# Side-chain swaps in a minibinder against a GTP cyclohydrolase 1 type 2 homolog

The starting design was a helical minibinder of 79 residues, set against a GTP cyclohydrolase 1 type 2 homolog from Rikenellaceae. Every structure and outcome here was computed, with nothing measured in a lab.

Target sequence: MKIKQITDVIERFAPLALQESYDNAGLVVGRPDSEVSRALLAVDVTEAVLDEAEREGCGLVITHHPIVFHPLKRFNSADCVQRCVERAIRSGIALYACHTNLDSTPHGMSWRLASLVGVGELRVLEPSPSGVPDAGFGVVGELCEAMPAEAFLRRVMERTGARVVRHSALGDRPVRRVAVCTGAGASLIGAARCAGADLYVTSDLKYNDFMTPDGAFVVADIGHFESEYCAIELLFDVLSKNLRTFAVRRSEASRNPVHYMV

Starting binder: MSYKDLSKEQKVKVIGKKMGLDDKETKKAYKKFRKERKKQLKEEGKEDFLDASSFLDRAWFNWLMENYPENYQKYLKNN

Folding the sequences together gives this model.
Amino acid sequence: MKIKQITDVIERFAPLALQESYDNAGLVVGRPDSEVSRALLAVDVTEAVLDEAEREGCGLVITHHPIVFHPLKRFNSADCVQRCVERAIRSGIALYACHTNLDSTPHGMSWRLASLVGVGELRVLEPSPSGVPDAGFGVVGELCEAMPAEAFLRRVMERTGARVVRHSALGDRPVRRVAVCTGAGASLIGAARCAGADLYVTSDLKYNDFMTPDGAFVVADIGHFESEYCAIELLFDVLSKNLRTFAVRRSEASRNPVHYMV
Amino acid sequence: MSYKDLSKEQKVKVIGKKMGLDDKETKKAYKKFRKERKKQLKEEGKEDFLDASSFLDRAWFNWLMENYPENYQKYLKNN
Repeated sequence: MKIKQITDVIERFAPLALQESYDNAGLVVGRPDSEVSRALLAVDVTEAVLDEAEREGCGLVITHHPIVFHPLKRFNSADCVQRCVERAIRSGIALYACHTNLDSTPHGMSWRLASLVGVGELRVLEPSPSGVPDAGFGVVGELCEAMPAEAFLRRVMERTGARVVRHSALGDRPVRRVAVCTGAGASLIGAARCAGADLYVTSDLKYNDFMTPDGAFVVADIGHFESEYCAIELLFDVLSKNLRTFAVRRSEASRNPVHYMV
Repeated sequence: MSYKDLSKEQKVKVIGKKMGLDDKETKKAYKKFRKERKKQLKEEGKEDFLDASSFLDRAWFNWLMENYPENYQKYLKNN
């Protein structure tokens, strides 16, 4: 199957035009007219993921994060990024990224994470200026029944596999309206508050982001990898539905680079 | 026509309309937004970022959301 046939399926769901202006989504290494028999889905391109791609005969690796984000001027194996690009080229493995366009596409990553943790009635927090319905960053919705904040966060941990959740003061108010943004969503704290969310789930929050007034609004950081692993399941579903005879695998080597000592 | 192909003025109006503002209201609000954004960026030592396109549309939308909270609530109800 030509790489272009595979990437066209992805891009019908998550058009490249929906990516942020600074982004590098799309085919990073390889040619659209090259033939591949199998694809591997991962969060990141790593040397371990490339090892897996070679062992499993995957000529295409599809990731959420682009391996090349900042322009490279040299290819002399000086860091992990250079080594991965050099190896992919040498081994004939194509690299494709579905990045901020997957976050912003209708029913994208934040929709998937919100649904996973039991939030329904979803609406986009920050609509895409493109005018595409349901496109934009973050979602807000309702739990079917209000519940204690601690109980909700324990559900999030169970359903995402997050081992640690950093959160602001929980207070005594029950949670019903929940906002969700996968990845680094500190920029949407204001939108979540304005939407009347009781609690906002995201990742990569800094110390000052947890300074919320008097427990009226809870922010929770579930970890970047944990919040974005749903990209793998989302892309698997899109590809499996539209390419029934094409082999797509979820990476076992795609692992959280963040480790916790408690 | 893709949003990325629109002029700056057209982009400002698309976002304003999404928040329920007509063109006249949008122009007036955008003037206030730019004045406040310039002041804020100057205080942070980042005045060079006033027209940085990668974040301008998001900053404009967020400003509208904060300054027109009833319009944002209507957006949420209608979507």

The binder sat mainly across a target loop and a nearby helix. Its Tyr3 and Val14 rested on the loop's Pro129, and its Lys18 on the loop's Pro127. From binder helix 3, Arg58 formed salt bridges with target Glu20 and Glu126, Phe61 lay against target Glu126 and Pro127, and Met65 met Ala191 and Cys194 on the target helix. From binder helix 4, Tyr72, Gln73 and Tyr75 hydrogen-bonded to the target's backbone, while Leu76 touched target Ala195.

Each round made a swap in the parent, meaning the best design up to that point, and was compared with it.

1. With Tyr75Trp included, the binder was predicted to underperform the parent. On helix 4, the tyrosine had hydrogen-bonded to the backbone of target Val124 and leaned on target Pro127. The tryptophan variant could not be placed reliably, so its contacts are unknown. Its larger ring lacks the hydroxyl, which may have cost it the backbone bond.

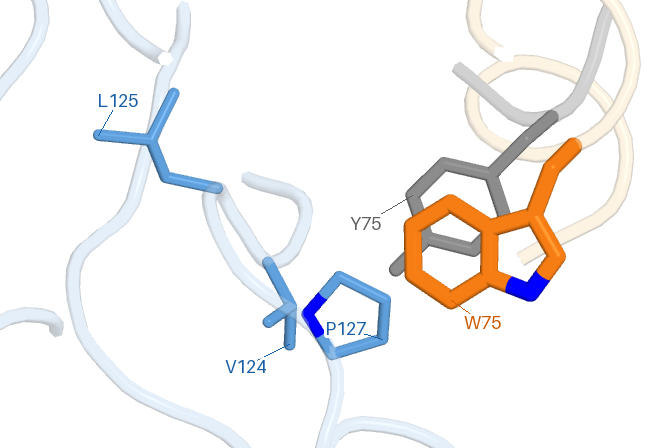
Tyr75Trp beside target Val124, Leu125 and Pro127, with the old side chain in gray, the new one in orange and target residues in blue. Only one of the repeated predictions is pictured each time, with dashes for its possible hydrogen bonds; the discussion ignores those that don't recur across predictions.

2. Once Arg58Glu was introduced, the modelled interaction weakened. The arginine on helix 3 had paired with target Glu20 and Glu126, and without it no trustworthy arrangement of the complex emerged. A negative charge facing those acidic side chains probably turned attraction into repulsion.

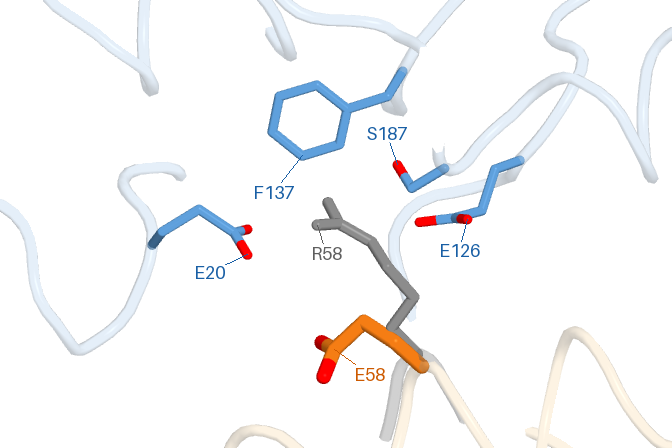
Arg58Glu laid onto the parent's pose, near target Glu20, Glu126, Phe137 and Ser187.

3. The outcome of Ser54Asp was no real change in predicted binding. This helix 3 serine had only grazed target Ser21 and Tyr22, whereas aspartate hydrogen-bonded to target Ser21. The new bond may have done little more than replace bonds to water, and the parent kept its serine.

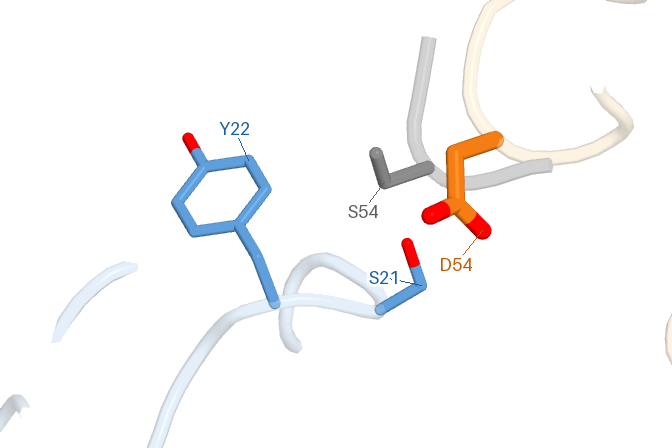
Ser54Asp next to target Ser21 and Tyr22.

4. In the model, Arg58Gln appeared to leave the binder worse at binding, and its position on the target became uncertain. Glutamine is polar but shorter than arginine and neutral, so it cannot form the salt bridges to target Glu20 and Glu126. Together with round 2, this suggests that avoiding repulsion is not enough and that the site prefers a long, positive side chain.

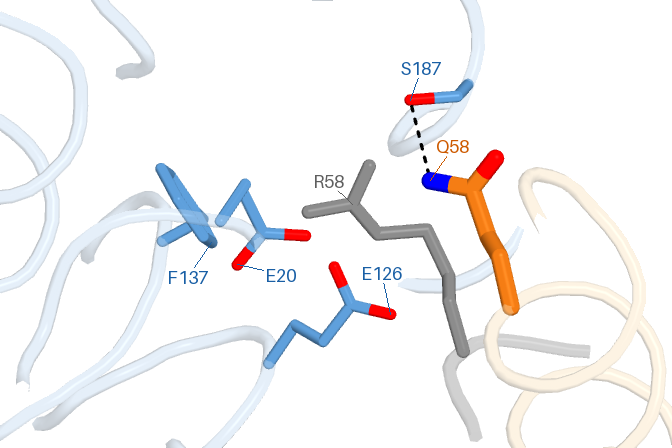
Arg58Gln among target Glu20, Glu126, Phe137 and Ser187.

5. Tyr72Phe, placed in the parent, seemed unfavorable to predicted binding. The helix 4 tyrosine had laid its ring against target Cys194 and Ala195 while hydrogen-bonding to the backbone of target Leu125. The variant gave no dependable structure, but since only the hydroxyl was removed, that bond probably mattered.

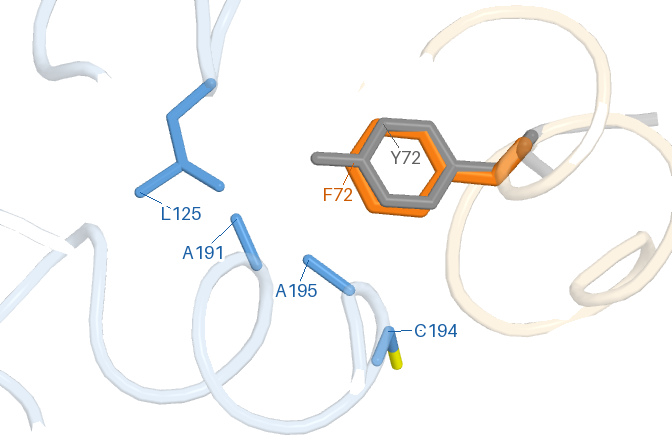
Tyr72Phe with target Leu125, Ala191, Cys194 and Ala195.

6. What Phe61Met produced was much tighter predicted binding, and the variant became the parent. On helix 3, methionine kept the ring's contact with target Pro127 but let go of target Glu126, which gained a hydrogen bond from binder Asn62. Binder Arg58 now reached target Phe137 and binder Ser54 settled against target Tyr22, although binder Met65 lost touch with target Cys194. A slimmer, more flexible side chain may have given its neighbors room to fit.

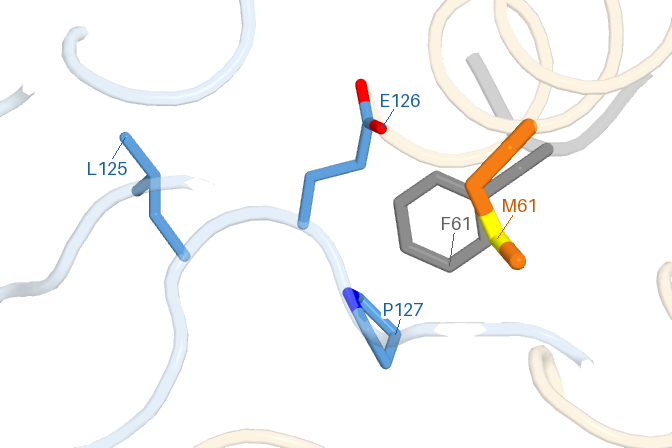
Phe61Met alongside target Leu125, Glu126 and Pro127.

7. Carrying Glu66Tyr, the binder was expected to fall short of its new parent. The glutamate on helix 3 had lain against target Gly190 and Cys194, while tyrosine merely brushed the cysteine. Binder Arg58 also lost its packing against target Glu126. The bulky ring probably could not lie as closely along the target helix.

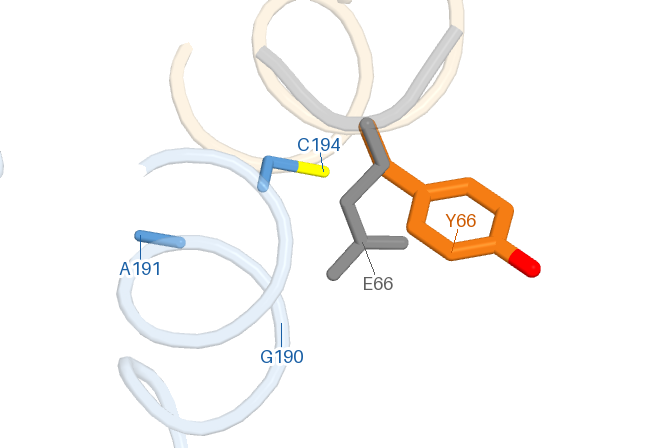
Glu66Tyr near target Gly190, Ala191 and Cys194.

8. When Tyr72Ile went in, the computed interaction weakened sharply, and the binder had no convincing placement. Short, branched isoleucine offers neither the hydroxyl that bonded to target Leu125 nor the ring that covered target Cys194 and Ala195. With phenylalanine also disfavored, the position seems to use the whole tyrosine.

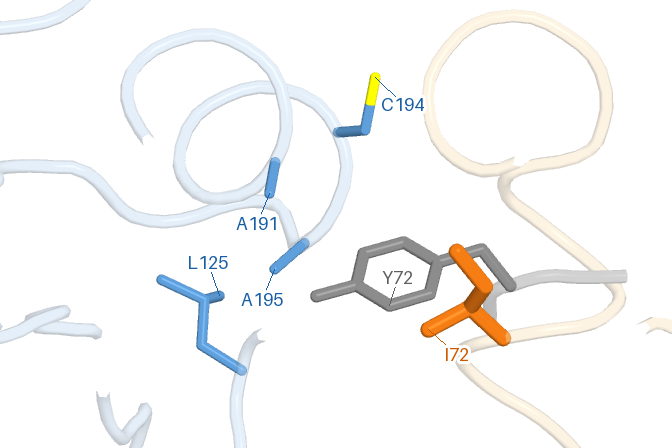
Tyr72Ile laid onto the parent's pose, with target Leu125, Ala191, Cys194 and Ala195.

9. The result of Tyr75Leu was a loss of predicted binding. Leucine still rested on target Pro127 but could not hydrogen-bond to the backbone of target Val124. Meanwhile, binder Arg58 traded its contact with target Phe137 for a hydrogen bond to target Ser187. As with tryptophan, hydrophobic bulk apparently could not stand in for a well-placed hydroxyl.

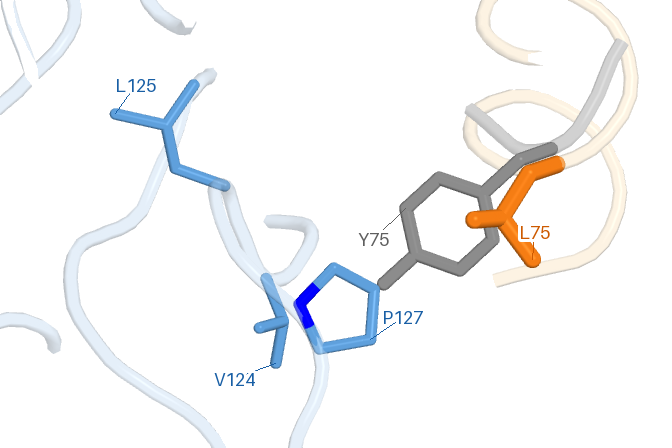
Tyr75Leu beside target Val124, Leu125 and Pro127.

10. As modelled, Tyr75Arg left the binder far worse at binding. The complex was too uncertain to show what replaced the contacts with target Val124 and Pro127. Arginine can donate hydrogen bonds, but a flexible, charged chain is probably a poor substitute for a rigid ring that covers proline and holds its donor in place.

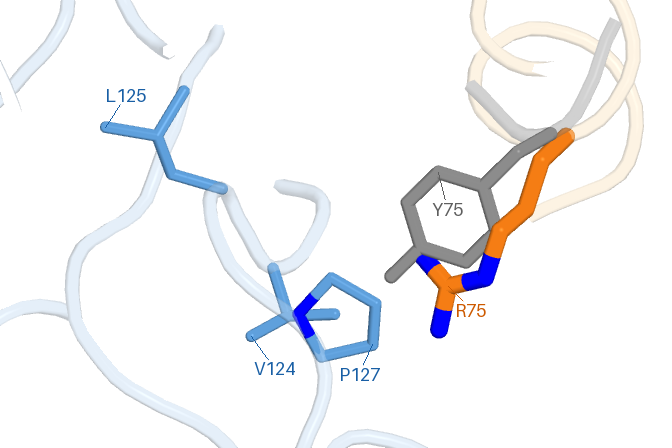
Tyr75Arg with target Val124, Leu125 and Pro127.

11. Glu66Asp seemed strongly unfavorable to computed binding. Aspartate keeps the charge but is one carbon shorter, and it only skimmed target Gly190, losing target Cys194. Binder Arg58 no longer packed against target Glu126, and binder Tyr75 lost its bond to target Val124. Taken with round 7, this suggests that glutamate's reach and slender shape helped seat the wider interface.

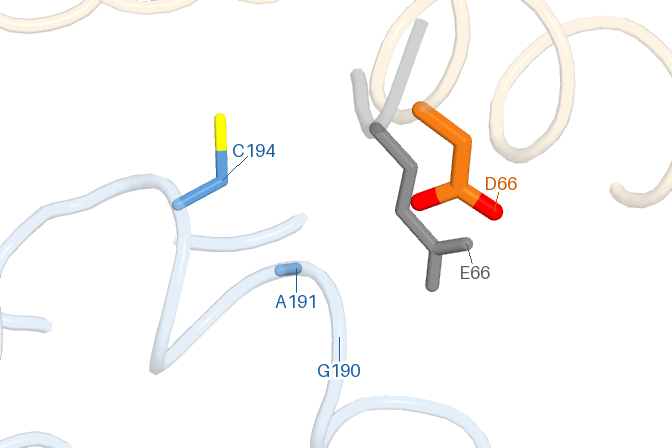
Glu66Asp near target Gly190, Ala191 and Cys194.

12. Ser54Thr produced essentially unaltered binding in the prediction. The parent's serine rested on target Tyr22, while threonine made only glancing contact with target Ser21 and Tyr22. The extra methyl group apparently found nothing useful to do, and the swap was not kept.

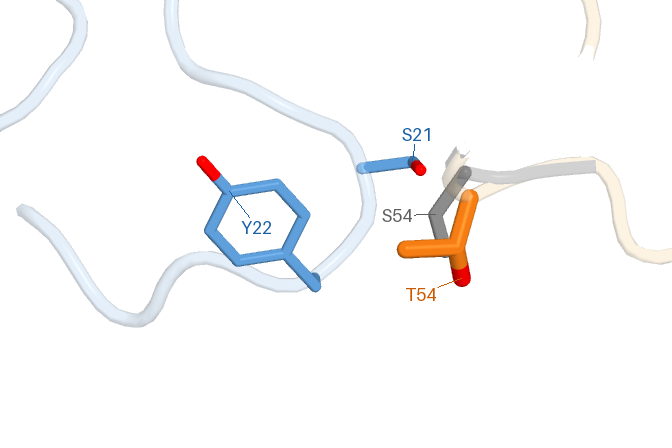
Ser54Thr next to target Ser21 and Tyr22.

13. With Ser54Asn in place, the binder was predicted to track the parent closely, so serine stayed. Asparagine likewise exchanged the packing on target Tyr22 for a light touch on target Ser21 and Tyr22. Aspartate, threonine and asparagine all made little difference, suggesting a position tolerant of small polar residues.

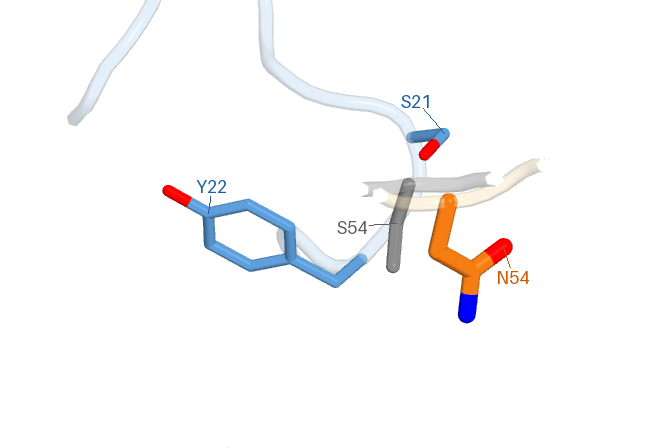
Ser54Asn beside target Ser21 and Tyr22.

14. Once Gln73Ala was introduced, the predicted interaction weakened. The helix 4 glutamine had hydrogen-bonded to the backbone of target Cys194, whereas alanine made no lasting contact. Binder Met19 picked up target Pro127, but binder Tyr75 lost its bond to target Val124. The glutamine may therefore have steadied helix 4 beyond its own point of attachment.

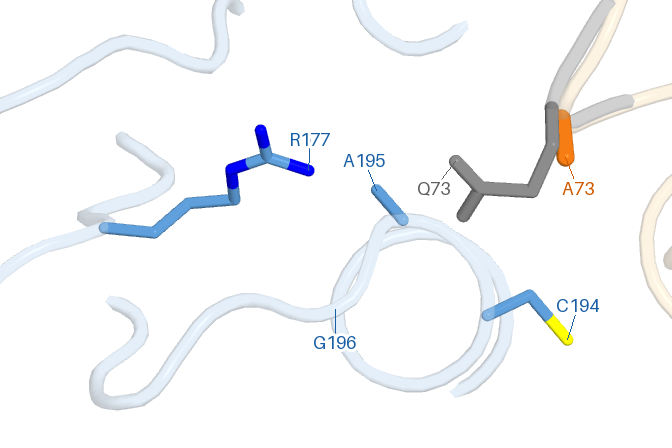
Gln73Ala with target Arg177, Cys194, Ala195 and Gly196.

15. The outcome of Phe55Pro was a gain in predicted binding, and the swap joined Phe61Met in the parent. Phenylalanine had made no consistent contact, but proline nestled against target Tyr22. Binder Ser54 left that tyrosine and hydrogen-bonded to target Glu20 and to the side chain and backbone of target Ser21. Proline often suits aromatic partners, and its rigidity early in helix 3 may have positioned the serine.

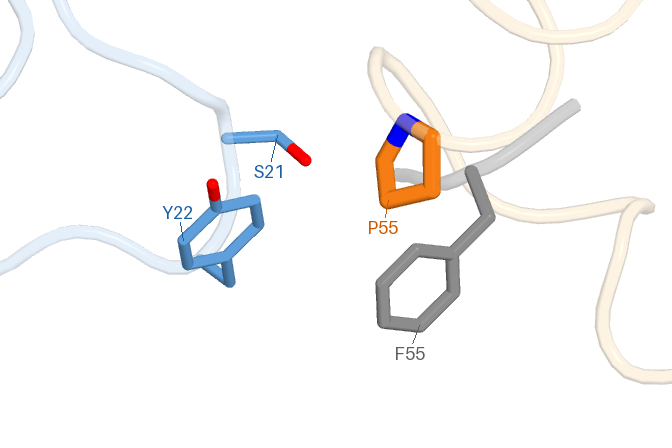
Phe55Pro alongside target Ser21 and Tyr22.

16. In the model, Met65Ile appeared to make the binder better at binding, and it was kept. The helix 3 methionine had touched target Glu126 and Ala191, whereas isoleucine sat on target Ala191 and Cys194. Binder Ser54 gained packing against target Ser21 and lost its hydrogen bond to target Glu20. A compact, branched hydrophobic group plausibly fits the small side chains of the target helix more snugly.

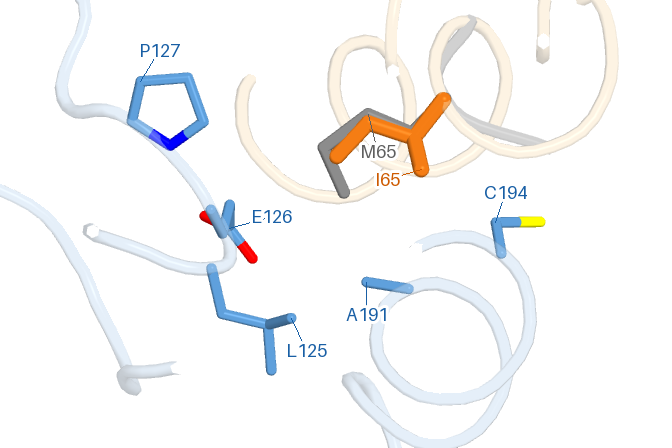
Met65Ile among target Leu125, Glu126, Pro127, Ala191 and Cys194.

The best design overall carried Phe55Pro + Phe61Met + Met65Ile. It ranked far above the start in predicted binding, and its interface was modelled with confidence.

Final binder: MSYKDLSKEQKVKVIGKKMGLDDKETKKAYKKFRKERKKQLKEEGKEDFLDASSPLDRAWMNWLIENYPENYQKYLKNN

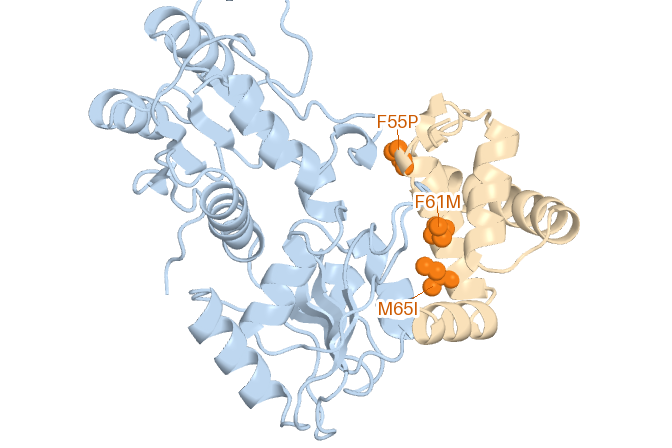
The whole final complex, with the target in pale blue, the binder in pale orange and the side chains of Phe55Pro + Phe61Met + Met65Ile as orange spheres.

For this target, the predictions favored a binder with precisely placed polar anchors. Binder position 58 called for a positive arginine facing target Glu20 and Glu126. On binder helix 4, Tyr72, Gln73 and Tyr75 supplied hydrogen bonds to the backbone of target Leu125, Cys194 and Val124, respectively, with the tyrosine rings adding packing.

Around those anchors, the predictions favored fit over bulk: methionine at binder position 61 against target Pro127, isoleucine at 65 against target Ala191 and Cys194, proline at 55 against target Tyr22, and glutamate at 66 along target Gly190 and Cys194. Binder position 54 accepted several small polar residues, though these were tried only before proline arrived beside it.

On the binder, the predictions argued against neutralizing or reversing the charge at 58, replacing the tyrosine at 72 or 75, shortening the side chain at 66 or 73, and placing the aromatic rings tested at 55, 61 or 66.